User: Which surface of this Actinomycetes phage head-tail adaptor does the antibody Fv cover?

Target: MRGRAGIGRYLNRQLEVWRPTQVPDGAGGQSTTLVKQALPVRAKVDQPSPTERMVAAQAGSRHSHDVFLLPRADVRRGDELRGTDDLGHDQVFRVQSVVQPSTPVYSKALVELIQSEGEPDG

Starting Fv: VH: QVQLVQSGAEVKKPGASVKVSCKASGYIFTVYDIHWVRQAPGQGLEWMGRISPENGGTKYAPRLQDRVTMTRDTSTSTVYMELSSLRSEDTAVYYCARERLLGGSLAYWGQGTTVTVSS VL: DVVMTQSPLSLPVTLGQPASISCKSSQSLLNDYGENSLNWFQQRPGQSPRRLIYEASKRASGVPDRFSGSGSGTDFTLKISRVEAEDVGVYYCMQDVDGRVTFGQGTRLEIK

Expert: It covers strands around target Leu34, Arg82 and Asp90, plus the acidic tail from Glu117 onward. Numbering is sequential along each chain. All structures and outcomes are computed rather than measured, reflecting how a structure prediction model rates each variant's interface.

User: Does heavy Tyr27Met with heavy Arg100Tyr leave binding intact?

Expert: No, it severely impairs predicted binding. Heavy Arg100 forms salt bridges with target Asp90 and Glu119, while heavy Tyr27 only grazes the surface. The variant cannot be placed reliably, so blaming the lost charge is an inference.

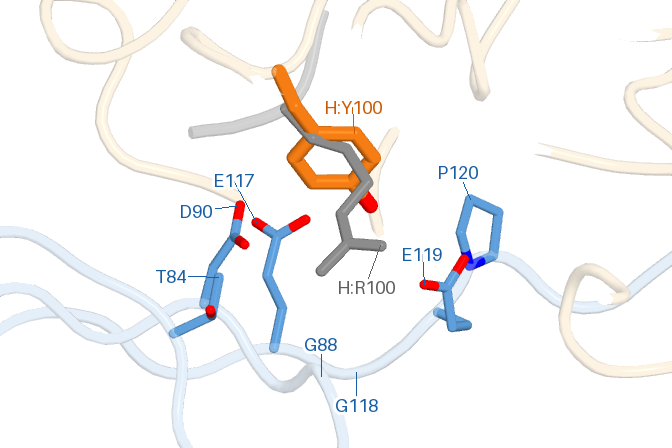
Heavy Arg100Tyr is overlaid on the earlier pose, old side chain gray and new orange, with target residues including Asp90 and Glu119 in blue. Throughout, dashed lines are the polar contacts of just the one model drawn; the text goes by what most predictions agree on, which may be fewer bonds.

User: Do heavy Tyr32Arg and Ala107Glu improve binding?

Expert: No, predicted binding worsens. The pair removes a ring that hydrogen-bonds to target Asp90 and Gln115 and adds negative charge beside the acidic tail. Either could hurt, but the new contacts are uncertain.

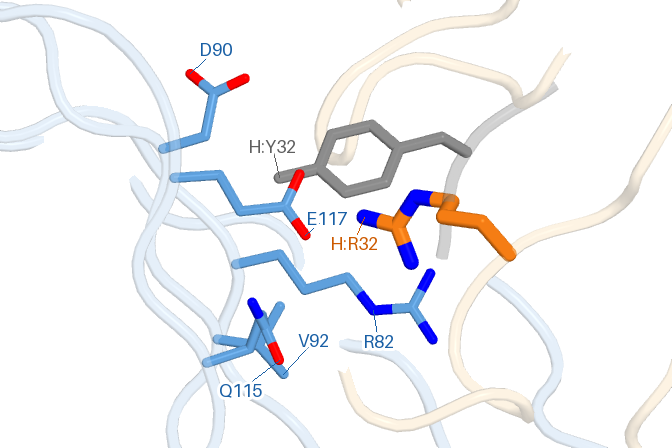
Heavy Tyr32Arg appears with target Arg82, Asp90 and Gln115.

User: Would you expect light Asp32Gln and Glu35Ala to help?

Expert: Yes, they are predicted to help, and this becomes the running best. Neither original residue makes steady contact. Light Gln32 now brushes target Lys36, and heavy Leu102 shifts from target Thr84 to Glu16 and Gly83. Shedding negative charge may suit this acidic surface.

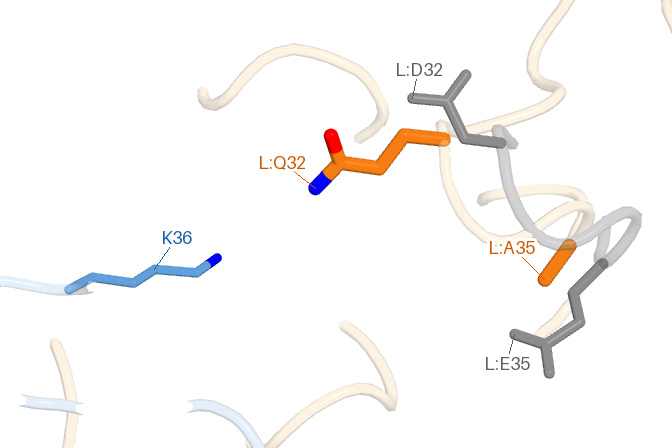
Light Asp32Gln and Glu35Ala appear with target Lys36.

User: Is the variant with heavy Ile28Thr, Glu54Gln and Leu102Ile plus light Asn36Ser a weaker or stronger partner?

Expert: Much weaker, the prediction suggests, with no dependable pose. Beforehand, heavy Ile28 rests against target Ile114, heavy Glu54 hydrogen-bonds to target Thr33 and Leu34, and heavy Leu102 meets target Gly83. Changing polarity, charge and branching could disturb each patch.

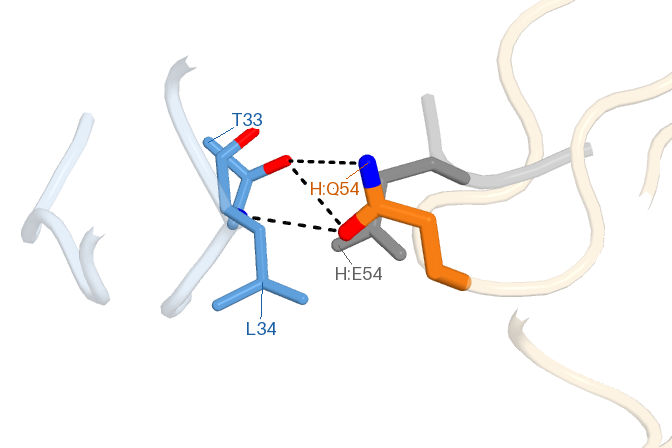
Heavy Glu54Gln appears with target Thr33 and Leu34.

User: If the running best acquires heavy Leu101Glu and light Ser61Asp, which way does binding move?

Expert: Sharply downward in the model, which finds no convincing arrangement. Heavy Leu101 lies against target Arg82, Gly83 and Asp90, and light Ser61 against target Glu119. Both replacements would put an acid beside an acid, suggesting repulsion.

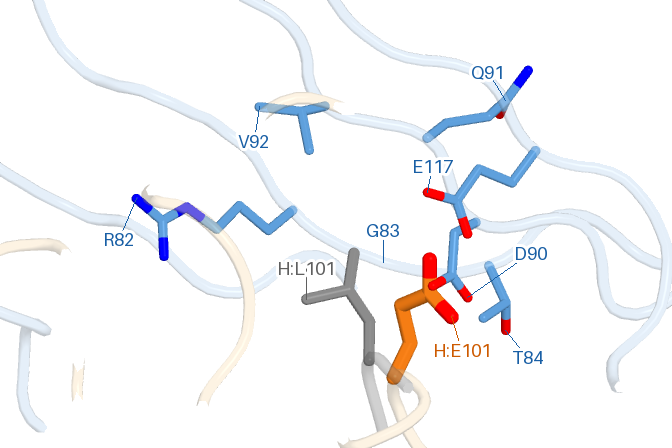
Heavy Leu101Glu is overlaid on the earlier pose near target Arg82 and Asp90.

User: Do heavy Tyr27Asn and Tyr108Ser with light Gln32Tyr and Ser61His leave binding intact?

Expert: No, predicted binding suffers greatly. Light Ser61 sits against target Glu119, where histidine might crowd the tail, and the other original residues make only glancing contact. Without a trustworthy pose, the cause stays unclear.

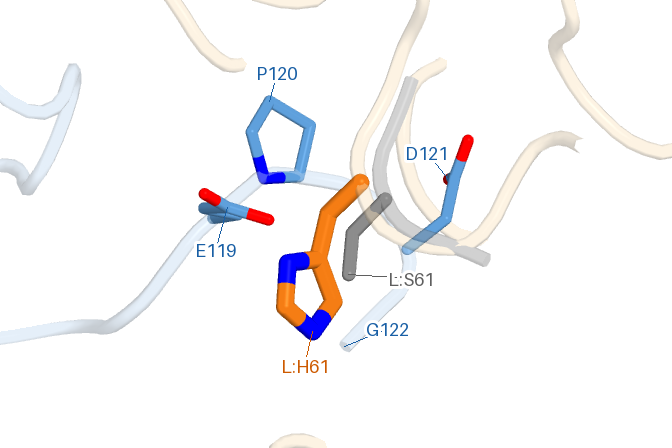
Light Ser61His is overlaid on the earlier pose near target Glu119 and Asp121.

User: Do heavy Ile28Leu and light Tyr54Phe improve binding?

Expert: Yes, predicted binding improves, and both carry forward. Heavy Leu28 keeps the packing against target Ile114 and Gln115, and neither ring at light 54 makes steady contact here. Light Tyr33 gains packing against target Glu16, while heavy Arg100 loses its bridge to target Asp90. These contacts do not clearly explain the gain.

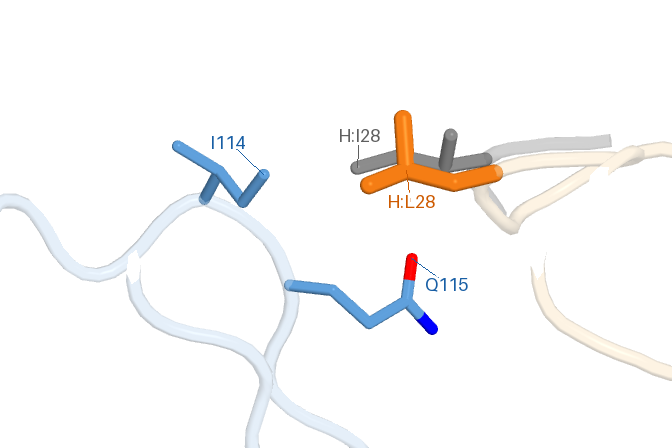
Heavy Ile28Leu appears with target Ile114 and Gln115.

User: Would you expect heavy Gly26Ser and light Phe54Asn to help?

Expert: No, they are expected to hinder engagement. Neither position holds the target before or after, and heavy Arg100 even regains its bridge to target Asp90. The cost may lie in loop shape or the antibody's internal packing.

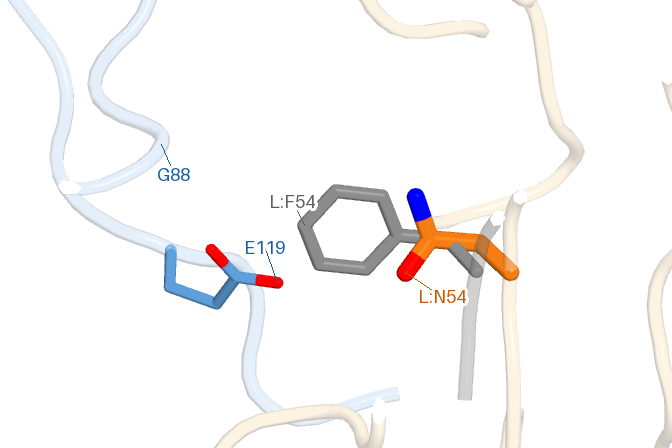
Light Phe54Asn appears with target Gly88 and Glu119.

User: Is the variant with heavy Glu54Ser and Leu101Tyr weaker or stronger?

Expert: Far weaker by prediction, and its placement is uncertain. Serine may be too short for glutamate's hydrogen bonds to target Thr33 and Leu34, and tyrosine too bulky for leucine's seat against target Arg82, Gly83 and Asp90.

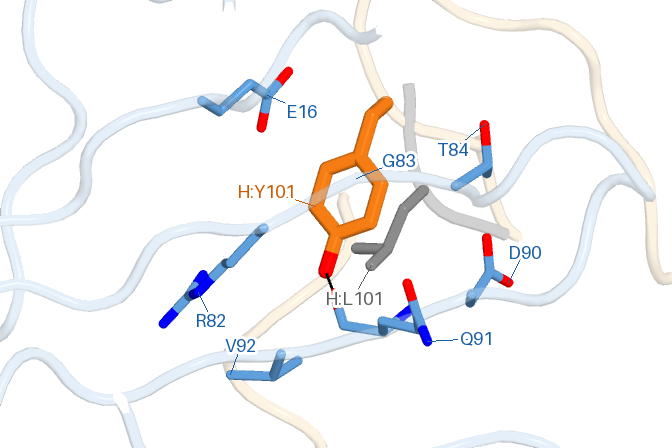
Heavy Leu101Tyr appears with target Arg82, Gly83 and Asp90.

User: Suppose the running best acquires heavy Leu28Tyr, Tyr32Thr and Leu102Tyr plus light Tyr33Asn. Where does binding go?

Expert: Steeply downward in the prediction, with no settled pose. The variant loses the heavy Tyr32 ring on target Asp90 and the light Tyr33 ring on target Glu16 and Pro40, while enlarging both packed leucines. No single replacement can take the blame.

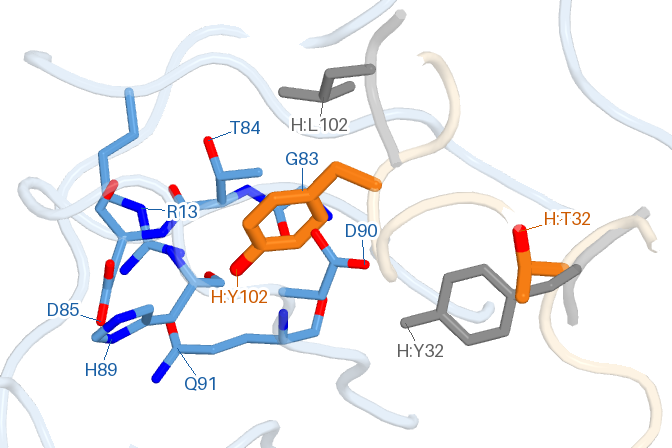
Heavy Leu102Tyr and Tyr32Thr are overlaid on the earlier pose near target Gly83, Thr84 and Asp90.

User: Do heavy Leu28Ile and Arg100Lys with light Phe54Tyr and Asp96Asn leave binding intact?

Expert: Yes, and predicted binding improves, making this the running best. Where heavy Arg100 only skims the target, lysine bridges to target Asp90 and Glu119 and hydrogen-bonds to the Gly88 backbone. Light Tyr54 leans on target Glu119, heavy Ile28 keeps leucine's contacts, and light Asn96 makes no steady contact. Lysine's compact charge may fit well between the acids, though its contribution is not isolated.

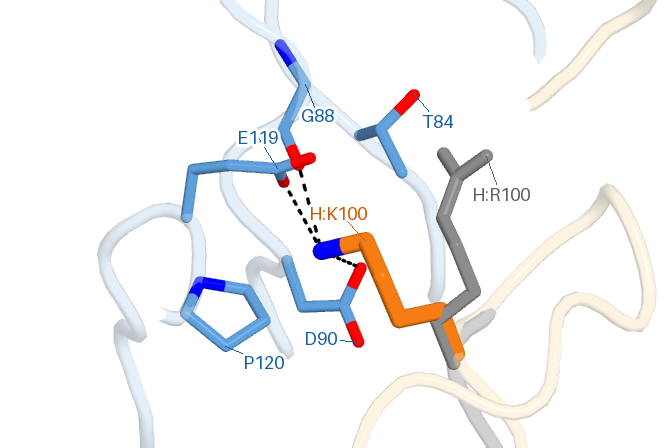
Heavy Arg100Lys appears with target Gly88, Asp90 and Glu119.

User: Do heavy Glu54Ser and Lys100Arg improve binding?

Expert: No, modelled binding is worse. Heavy Ser54 holds target Thr33 only through its own backbone and loses target Leu34. Arginine retains the bridges to target Asp90 and Glu119, but heavy Arg98 loses its bridge to that aspartate. Either replacement could contribute.

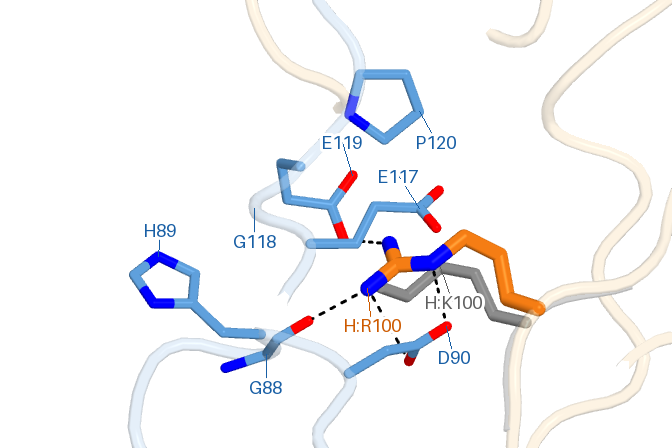
Heavy Lys100Arg appears with target Asp90, Glu119 and Pro120.

User: Would you expect heavy Thr30Trp and Val31Leu with light Gln32Asp and Tyr33His to help?

Expert: No, they are predicted to hinder engagement badly. Heavy Leu31 loses valine's hold on target Arg82, and heavy Trp30 finds no steady partner. Light His33 keeps target Glu16 and Pro40 but loses Gln14, while light Asp32 merely brushes target Lys36. Both loops seem to fit less closely.

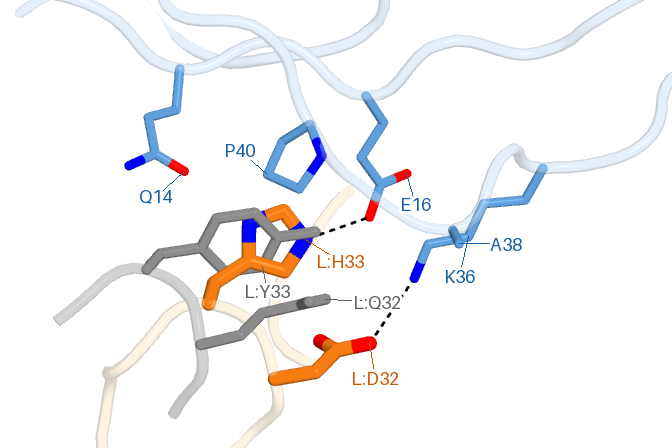
Light Tyr33His and Gln32Asp appear with target Gln14, Glu16, Lys36 and Pro40.

User: Is the variant with heavy Asn55Thr and Tyr108Asn a weaker or stronger partner?

Expert: Weaker, it appears from the model. Heavy 55 stays peripheral, but heavy 108 and Ala107 lose their packing against target Pro120, and heavy Lys100 loses its hydrogen bond to target Gly88. Aromatic rings suit proline, and new polar contacts with target Glu117 apparently do not compensate.

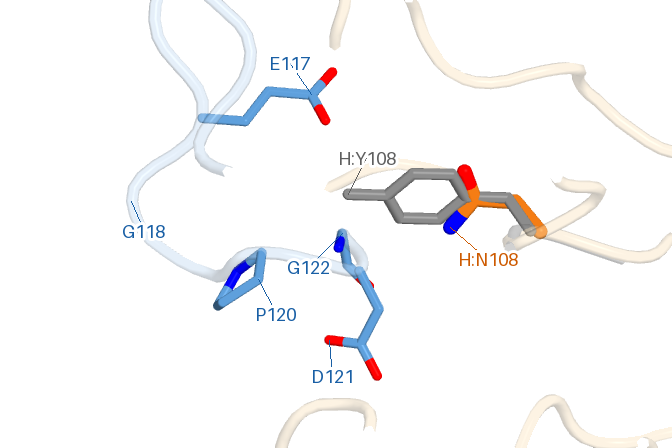
Heavy Tyr108Asn appears with target Pro120 and Asp121.

User: If the running best acquires heavy Tyr27Arg and Ile28Tyr, which way does binding move?

Expert: Far downward, the model predicts. Heavy Arg27 remains marginal, while heavy Tyr28 adds hydrogen bonds to target Glu80 and Arg94 but loses its backbone bond to target Gln115. Bonds from heavy Val31 to target Arg82 and heavy Glu54 to target Thr33 also vanish, suggesting that the loops are displaced.

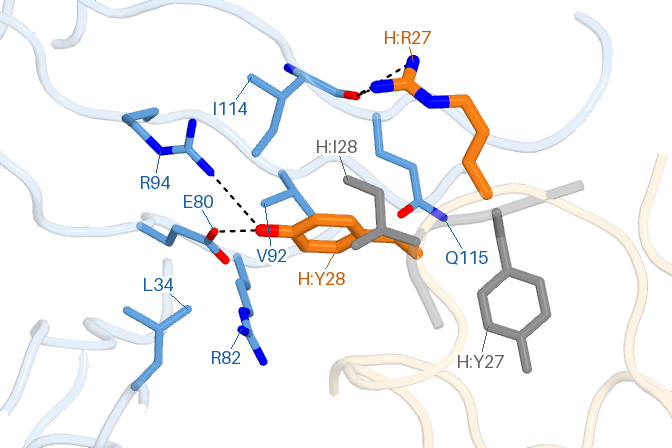
Heavy Ile28Tyr and Tyr27Arg appear with target Glu80, Arg94 and Gln115.

User: Do heavy Val31Ile, Ile34Phe, Glu54Lys and Lys100Arg leave binding intact?

Expert: No, computed binding falls heavily, and no reliable complex emerges. Lysine at heavy 54 cannot accept glutamate's hydrogen bond from the target Leu34 backbone. The other replacements add bulk near target Arg82, near target Asp90 and probably within the antibody, so the cause is unresolved.

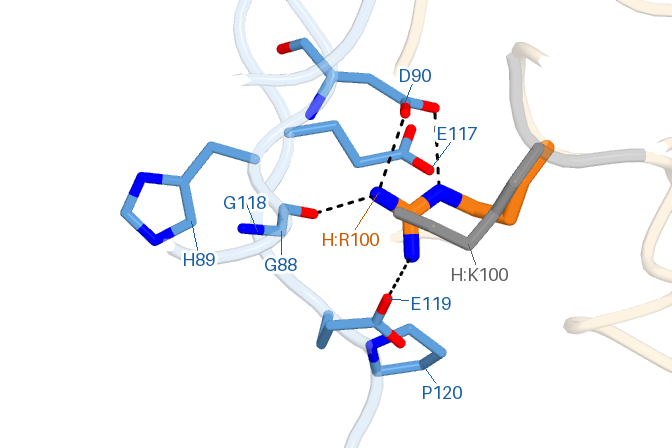
Heavy Lys100Arg appears with target Gly88, Asp90 and Glu119.

User: Which design ranks highest overall?

Expert: The one differing from the start by heavy Arg100Lys and light Asp32Gln, Glu35Ala and Asp96Asn. Its interface is confidently modelled, and its predicted binding is far better than the start's.

Its sequence: VH: QVQLVQSGAEVKKPGASVKVSCKASGYIFTVYDIHWVRQAPGQGLEWMGRISPENGGTKYAPRLQDRVTMTRDTSTSTVYMELSSLRSEDTAVYYCAREKLLGGSLAYWGQGTTVTVSS VL: DVVMTQSPLSLPVTLGQPASISCKSSQSLLNQYGANSLNWFQQRPGQSPRRLIYEASKRASGVPDRFSGSGSGTDFTLKISRVEAEDVGVYYCMQNVDGRVTFGQGTRLEIK

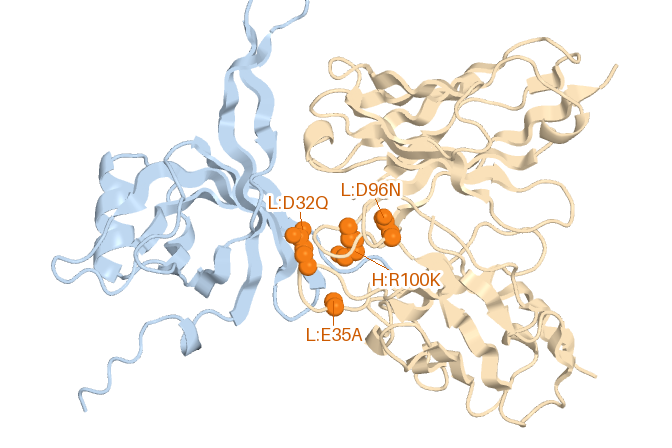
The final complex shows the target in pale blue and the binder in pale orange, with side chains that differ from the start as orange spheres.

User: What does this target want from a binder?

Expert: The predictions favor positive charge at heavy 98 and 100, facing target Asp90, Glu117 and Glu119, and fewer acids in the light chain loops. They favor aliphatic packing: isoleucine or leucine at heavy 28 against target Ile114, valine at heavy 31 against target Arg82 and Val92, and leucines at heavy 101 and 102 around target Gly83. Tyrosine suits heavy 32, heavy 108 and light 33, facing target Asp90, Pro120 and Glu16 respectively, while heavy Glu54 hydrogen-bonds to target Thr33 and Leu34.

They disfavor enlarging those aliphatic residues, shrinking those tyrosines, replacing heavy Glu54 or adding acids near the target's acidic patch. Every variant combines replacements, so each preference remains an inference.